# Nanobody variants against anthranilate phosphoribosyltransferase

The target is anthranilate phosphoribosyltransferase, or possibly one domain of it: MLTAIVLIDTAPDVIPEVAETVAGLAGVSEVYSVTGRADLVAIVRVRDHDKLADVIADGISKVPGVVRTETLLAFRAYSQVDLEQAFEIGLED

The starting nanobody, numbered sequentially rather than by an antibody scheme, is: EVKLVESGGGLVQPGGSLRLSCAASGGSFDRYFMGWYRQTPGKQRDLVADISANGYTRYGDSVKGRFTISRDNTKNTVYLQMNSLKPEDTAVYYCARALGWSFGGSTSNVDYWGQGTQVTVSS

Modelled complex:
Amino acid sequence: MLTAIVLIDTAPDVIPEVAETVAGLAGVSEVYSVTGRADLVAIVRVRDHDKLADVIADGISKVPGVVRTETLLAFRAYSQVDLEQAFEIGLED
Amino acid sequence: EVKLVESGGGLVQPGGSLRLSCAASGGSFDRYFMGWYRQTPGKQRDLVADISANGYTRYGDSVKGRFTISRDNTKNTVYLQMNSLKPEDTAVYYCARALGWSFGGSTSNVDYWGQGTQVTVSS
Repeated sequence: MLTAIVLIDTAPDVIPEVAETVAGLAGVSEVYSVTGRADLVAIVRVRDHDKLADVIADGISKVPGVVRTETLLAFRAYSQVDLEQAFEIGLED
Repeated sequence: EVKLVESGGGLVQPGGSLRLSCAASGGSFDRYFMGWYRQTPGKQRDLVADISANGYTRYGDSVKGRFTISRDNTKNTVYLQMNSLKPEDTAVYYCARALGWSFGGSTSNVDYWGQGTQVTVSS
């Protein structure tokens, strides 16, 4: 399972529409409206690199209102369950 | 080369049900939004329902609670189950493939249309 974080710049005044459309694409798990250098952040989860390109190049980039994207490929994910289990073990006396 | 073929239209009495089908061919299906629109003579096509690539659905206010859109990506088919039909549901129903949601009733995101199927609701 591959994860990518996609930063999205949108055209003016269409952030909610773009966000809702991107959230409806196959392979997109979550979309956030954010502050900072981008308008939206999409979390993409797919099985392989070919699928990742499909989601980003053929999906997100073609959504009306998307101006540009920047993709951050994730090397490792940390889950709250794994962190909580490790932390809980360490706290027991 | 993308082709959308609707079926399932016909004549039905008020309160009745119909199920429309739209089979897609000639291109990718599973990554696109799909929708149903309807048109009466002299009016623009109105959104009835649309469904995202990953299965989220939206409905027009006049059909919410009565109609259900669904898709089967293994058959490249989108469906519209229409229950509790009313005379005002009489129209030509069009299947559409789209790049995103229809906002404000706009058809600007639609890239392919079917030929349409007539639905008539009368006593």

All structures and binding changes here are computed predictions, not experimental observations.

## F103T

What would you expect if the binder carried F103T? Expect far weaker predicted binding. In the parent, here the starting design, Phe103 of CDR3 lies against the target's helical Glu17 and Glu20. With threonine, no reliable binding pose emerges, which suggests that a small side chain cannot replace the broad ring.

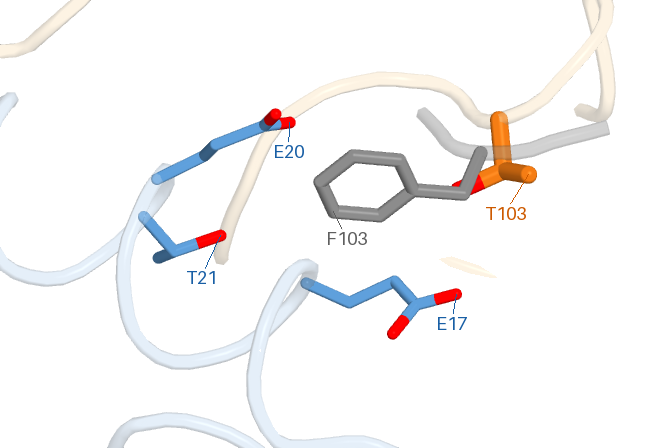
F103T is shown with the old side chain in gray, the new one in orange, and target residues Glu17, Glu20 and Thr21 in blue. These views use one predicted model apiece and draw its polar contacts as dashes; the text goes by what most predictions agree on, which may be fewer bonds.

## S52I

Is binding up, down or flat after S52I? Down sharply, in the prediction. The binder's Ser52, in CDR2, rests on target Gly24, whereas the variant cannot be placed with confidence. Glycine lets a partner come very close to the backbone, so branched isoleucine may be too bulky here.

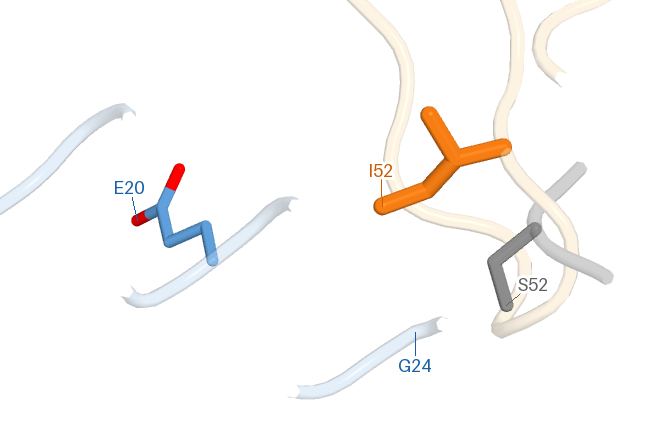
S52I is shown near the target's Glu20 and Gly24.

## A53F

Is the A53F variant better, worse or the same as the parent? Much worse, as modelled. Ala53 in CDR2 makes a backbone-to-backbone hydrogen bond with target Gly24 and touches target Leu25. The variant has no dependable pose, probably because a phenyl ring needs more room than this close approach allows.

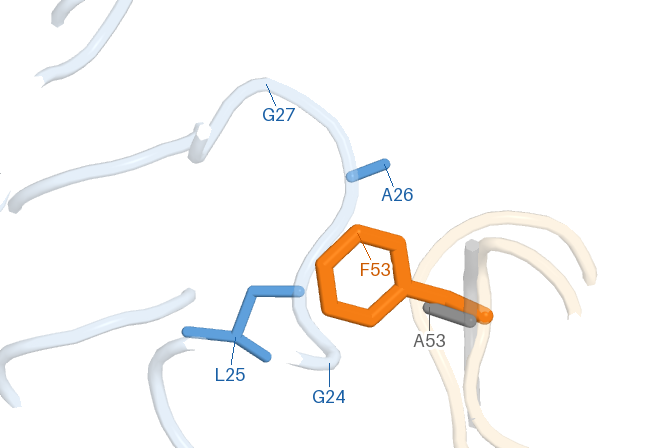
A53F is overlaid on the parent's pose, beside target residues Gly24, Leu25, Ala26 and Gly27.

## S52A

Is S52A neutral as far as binding goes? No, it is predicted to be highly detrimental in this parent. Binder Ser52 sits against target Gly24, and removing its hydroxyl leaves the nanobody's placement uncertain. The serine shows no hydrogen bond to the target, so the contacts do not explain the loss.

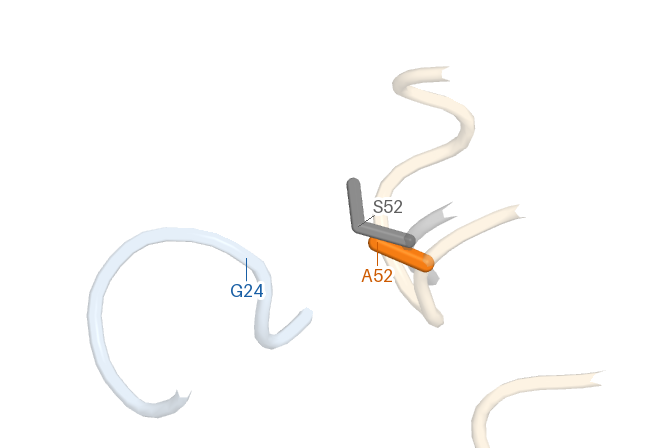
S52A is shown next to target Gly24.

## F103D

Does the F103D variant hold onto the target as well as before? No, its predicted hold is far weaker. The binder gives up the ring that lies on target Glu17 and Glu20, and no convincing pose remains. Aspartate is smaller, and its negative charge is likely to repel those glutamates.

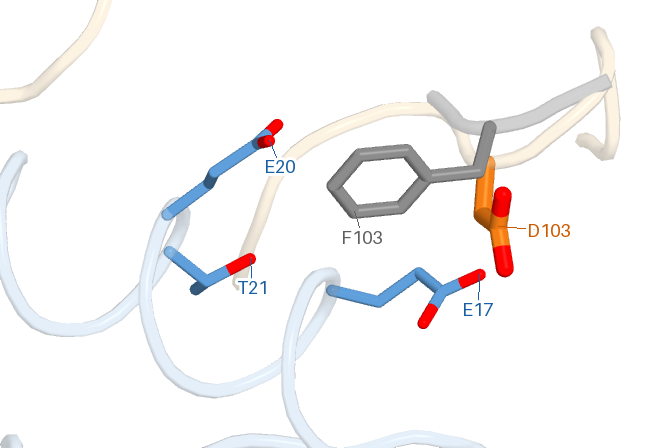
F103D is superimposed on the parent's pose, with target residues Glu17, Glu20 and Thr21.

## W101L

What should you expect from W101L? Expect much weaker binding. Trp101 in CDR3 hydrogen-bonds to the backbone of target Glu20 and presses against both that residue and Thr21. The variant lacks a credible pose, plausibly because leucine has neither the wide indole surface nor a side-chain hydrogen-bond donor.

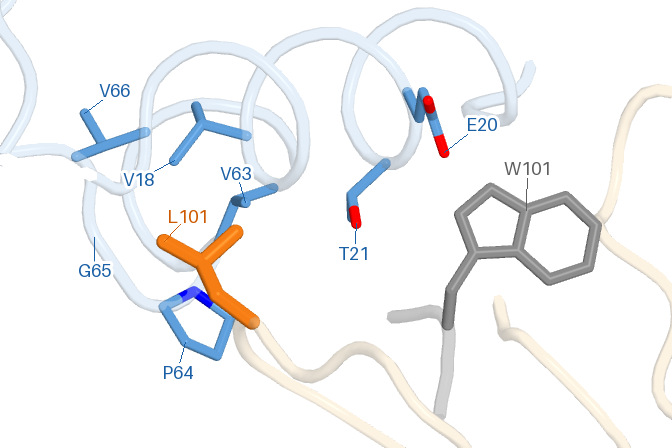
W101L is placed on the parent's pose, among target residues including Glu20, Thr21, Val63 and Pro64.

## R31F

Up, down or flat: where does binding go after R31F? Up, according to the prediction. Arg31 in CDR1 forms salt bridges with the target's Asp54 and Asp58. Phenylalanine gives these up and instead lies across target Asp54, Val55, Asp58 and Gly59. Covering this helical surface seems to be worth more than pairing its charges. R31F is carried forward into the parent.

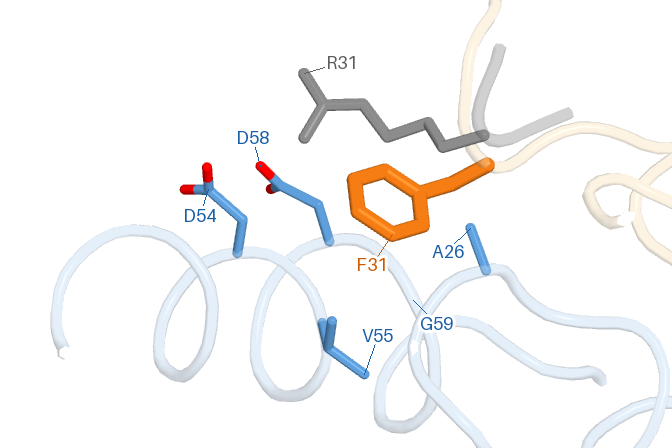
R31F is shown with target residues Ala26, Asp54, Val55, Asp58 and Gly59.

## A53P

Does the A53P variant bind better than the parent, worse or the same? Better, as computed. Proline keeps the CDR2 contact with target Leu25 but, lacking an amide hydrogen, loses alanine's backbone hydrogen bond to target Gly24. Meanwhile, binder Asn54 gains a hydrogen bond to that glycine's backbone. Proline may stiffen the loop in a suitable shape. A53P joins R31F in the parent.

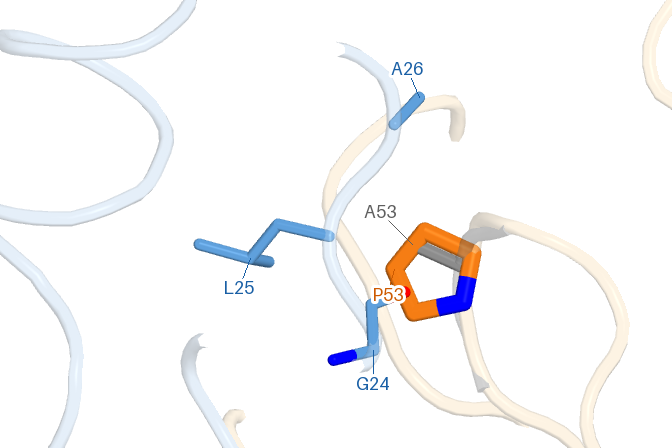
A53P is shown beside the target's Gly24, Leu25 and Ala26.

## S52A on the R31F+A53P parent

Is S52A a neutral change in this parent? No, it is predicted to be beneficial. Alanine rests on target Gly24 as serine does. Binder Asn54 loses its newly gained hydrogen bond to target Gly24, along with its hydrogen bond and packing against target Leu25, so the contacts do not account for the gain. The same mutation fares far worse in the starting design, so its effect depends on Phe31, Pro53 or both in the binder. The parent becomes R31F+S52A+A53P.

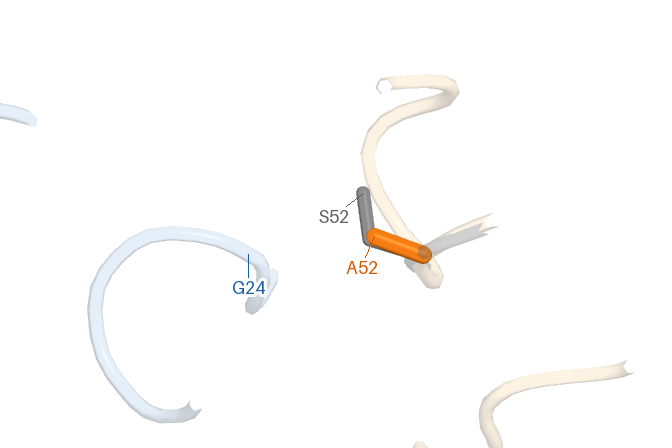
S52A is shown facing target Gly24.

## F103K

Does the binder grip the target just as well with F103K? No, the modelled grip is much poorer. With lysine in place of the CDR3 ring that meets target Glu17 and Glu20, no trustworthy pose appears. A positive charge looks attractive beside glutamates, but this spot apparently prefers a flat surface to lie against.

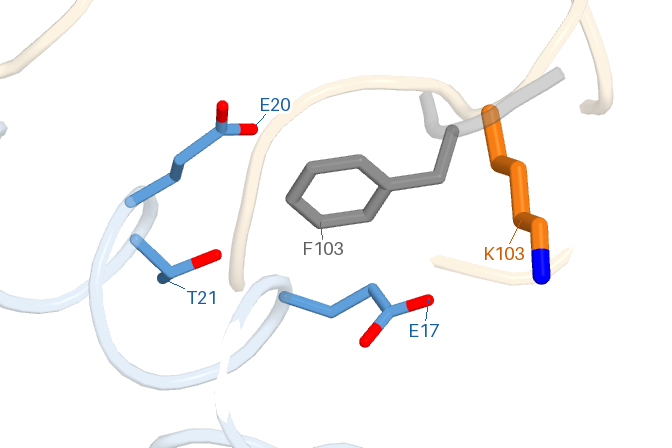
F103K is shown with the target's Glu17, Glu20 and Thr21.

## F31L

What would you expect if F31L were applied to the parent? Expect a large drop in predicted binding. Binder Phe31 spans target Asp54, Val55, Asp58 and Gly59, while leucine only grazes target Leu25 and Asp58. Hydrophobicity alone seems insufficient without the ring's reach and shape.

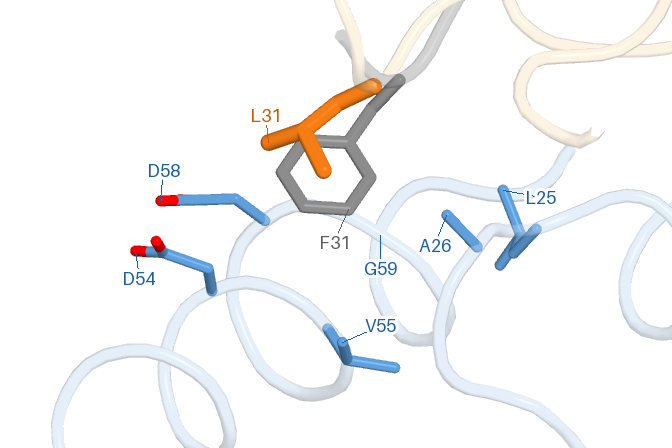
F31L is shown among target residues Leu25, Ala26, Asp54, Val55, Asp58 and Gly59.

## F103I

Does F103I send binding up, send it down or leave it flat? The computed binding goes far down. Isoleucine keeps this CDR3 position nonpolar, yet without the phenyl ring on target Glu17 and Glu20 the pose becomes uncertain. Taken with threonine, aspartate and lysine, this points to a need for the ring itself.

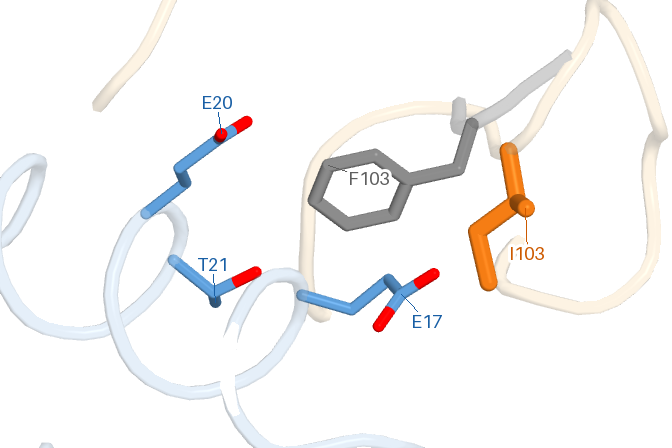
F103I is overlaid on the parent's pose, near target Glu17, Glu20 and Thr21.

## Y56Q

Is the Y56Q variant better, worse or the same for binding? Better, in the prediction. Tyr56 in CDR2 has no consistent contact with the target, and glutamine just brushes target Ala23 and Gly24. A slimmer, flexible polar side chain may fit the rim of the interface more easily, though such faint contacts explain little. Y56Q is added to the parent.

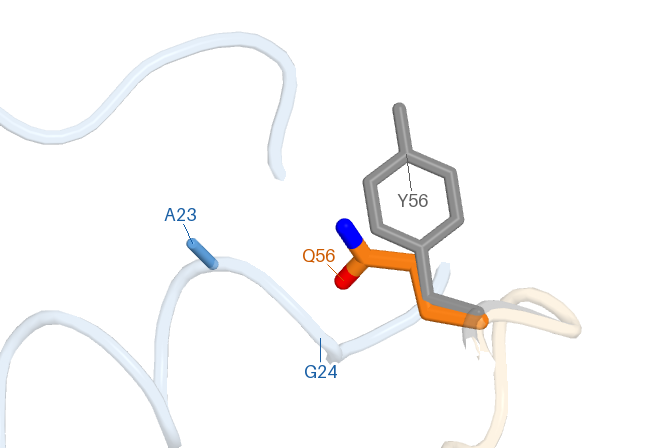
Y56Q is shown near the target's Ala23 and Gly24.

## W101I

Is W101I neutral for binding? No, it is computed to be very harmful. Binder Trp101 covers target Glu20 and Thr21 and hydrogen-bonds to the glutamate's backbone, whereas the variant has no well-defined placement. As with leucine, the cause could be the missing ring, the missing donor or both.

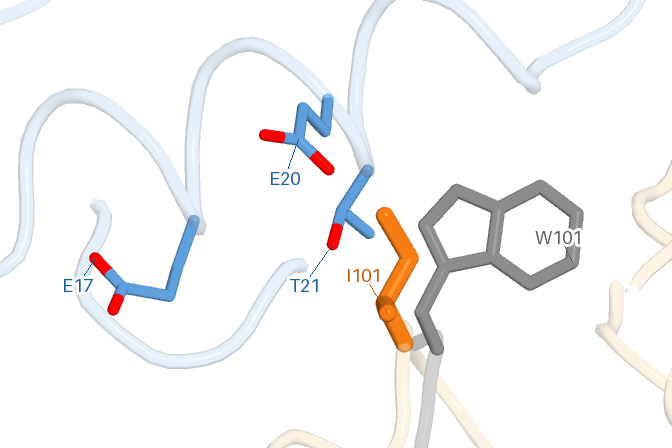
W101I is superimposed on the parent's pose, with target Glu17, Glu20 and Thr21.

## F31H

Does the F31H variant hold on as well as the parent? No, it is predicted to hold on far less well. The CDR1 phenylalanine reaches target Asp54, Val55, Asp58 and Gly59, but histidine retains only Asp54. Although aromatic, its ring is smaller and more polar, and probably less suited to covering the valine and glycine.

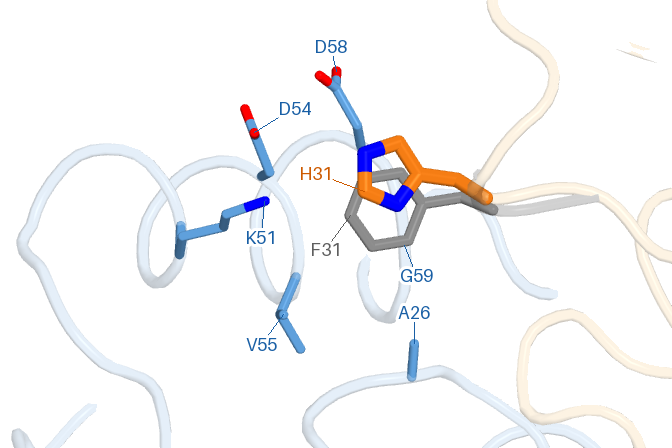
F31H is shown with target residues including Lys51, Asp54, Val55, Asp58 and Gly59.

## F33L

What would you expect F33L to do against this target? Expect greatly weakened binding. Phe33 in CDR1 sits over the target's Thr21 and Gly24, and the leucine variant yields no reliable pose. The ring may fill the shallow space over the glycine in a way that leucine cannot.

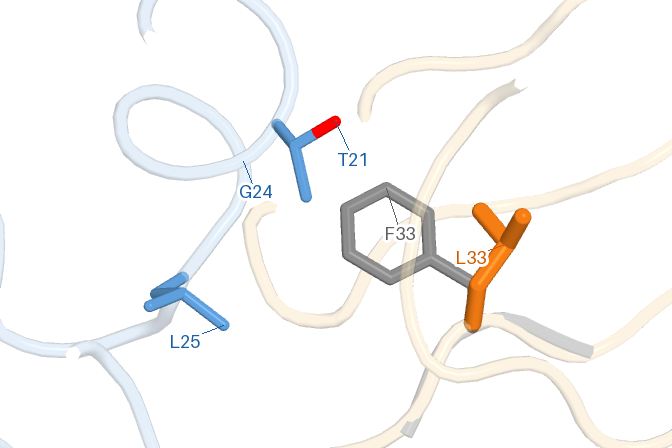
F33L is placed on the parent's pose, beside target Thr21, Gly24 and Leu25.

## N54L

After N54L, is binding up, down or flat? Steeply down, as modelled. The binder's Asn54, in CDR2, hydrogen-bonds to the backbone of target Ala23, and also lies against target Gly24 with a hydrogen bond between their backbones. With leucine, the pose is in doubt. Its side chain is similar in size but cannot hydrogen-bond, which suggests that the amide matters.

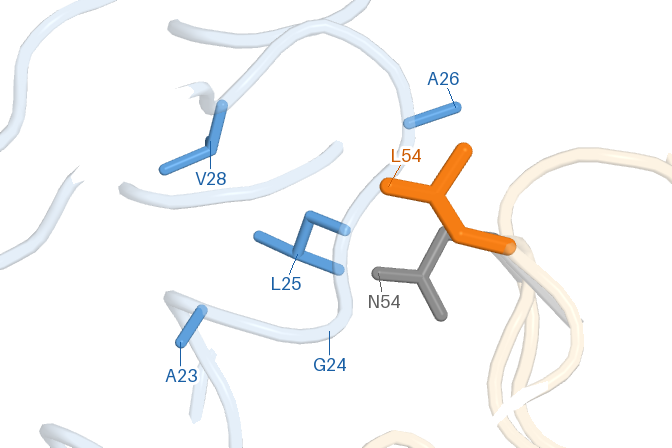
N54L is shown with target residues Ala23, Gly24, Leu25, Ala26 and Val28.

## R58Y

Compared with the parent, is the R58Y variant better, worse or the same? It is predicted to be much worse. The binder's Arg58, in CDR2, forms a salt bridge with target Glu20, while tyrosine makes no lasting contact with the target. Here the charge pair appears valuable, and the ring offers no packing in exchange.

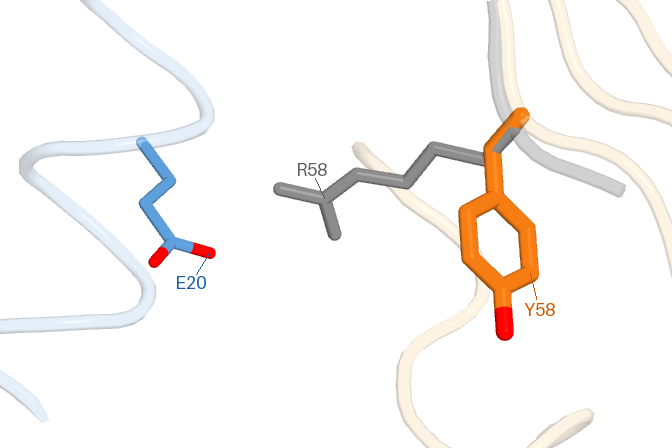
R58Y is shown near target Glu20.

## What this target wants from a binder

The best design overall is R31F+S52A+A53P+Y56Q, which has a confidently modelled interface and is predicted to bind far better than the starting nanobody.

Its sequence is: EVKLVESGGGLVQPGGSLRLSCAASGGSFDFYFMGWYRQTPGKQRDLVADIAPNGQTRYGDSVKGRFTISRDNTKNTVYLQMNSLKPEDTAVYYCARALGWSFGGSTSNVDYWGQGTQVTVSS

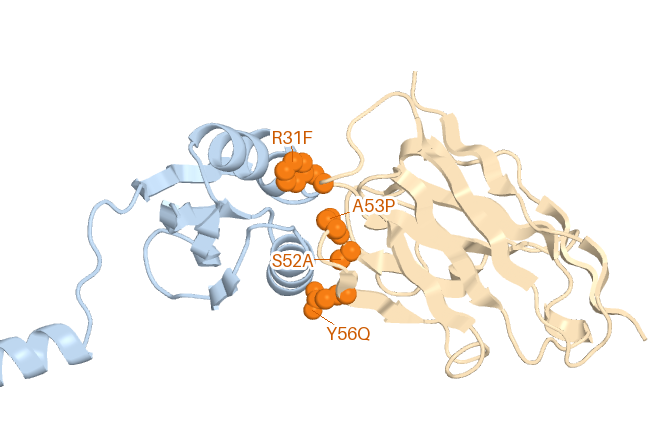
The final complex is shown with the target in pale blue, the binder in pale orange, and the side chains that differ from the start as orange spheres.

The predictions favor large aromatic side chains laid against the target's helices, even where the surface is acidic. Binder Phe31 covers target Asp54, Val55, Asp58 and Gly59, while binder Phe33, Trp101 and Phe103 line the stretch from target Glu17 to Gly24. Every replacement tried for these rings fares far worse. The binder's Leu99 and Asn109 also meet target Pro64, though no variant tests them.

Near target Gly24 and Leu25, the predictions favor compact CDR2 residues: proline at 53 and, with Phe31 and Pro53 present, alanine at 52. They also favor binder Asn54 for hydrogen bonding to the target's backbone, binder Arg58 for pairing with target Glu20, and glutamine over tyrosine at binder position 56.

They argue against bulk at binder positions 52 and 53, against trading the interface rings for aliphatic or polar side chains, and against assuming that an opposite charge always beats close packing. As S52A shows, a mutation's predicted effect in one parent need not carry over to another.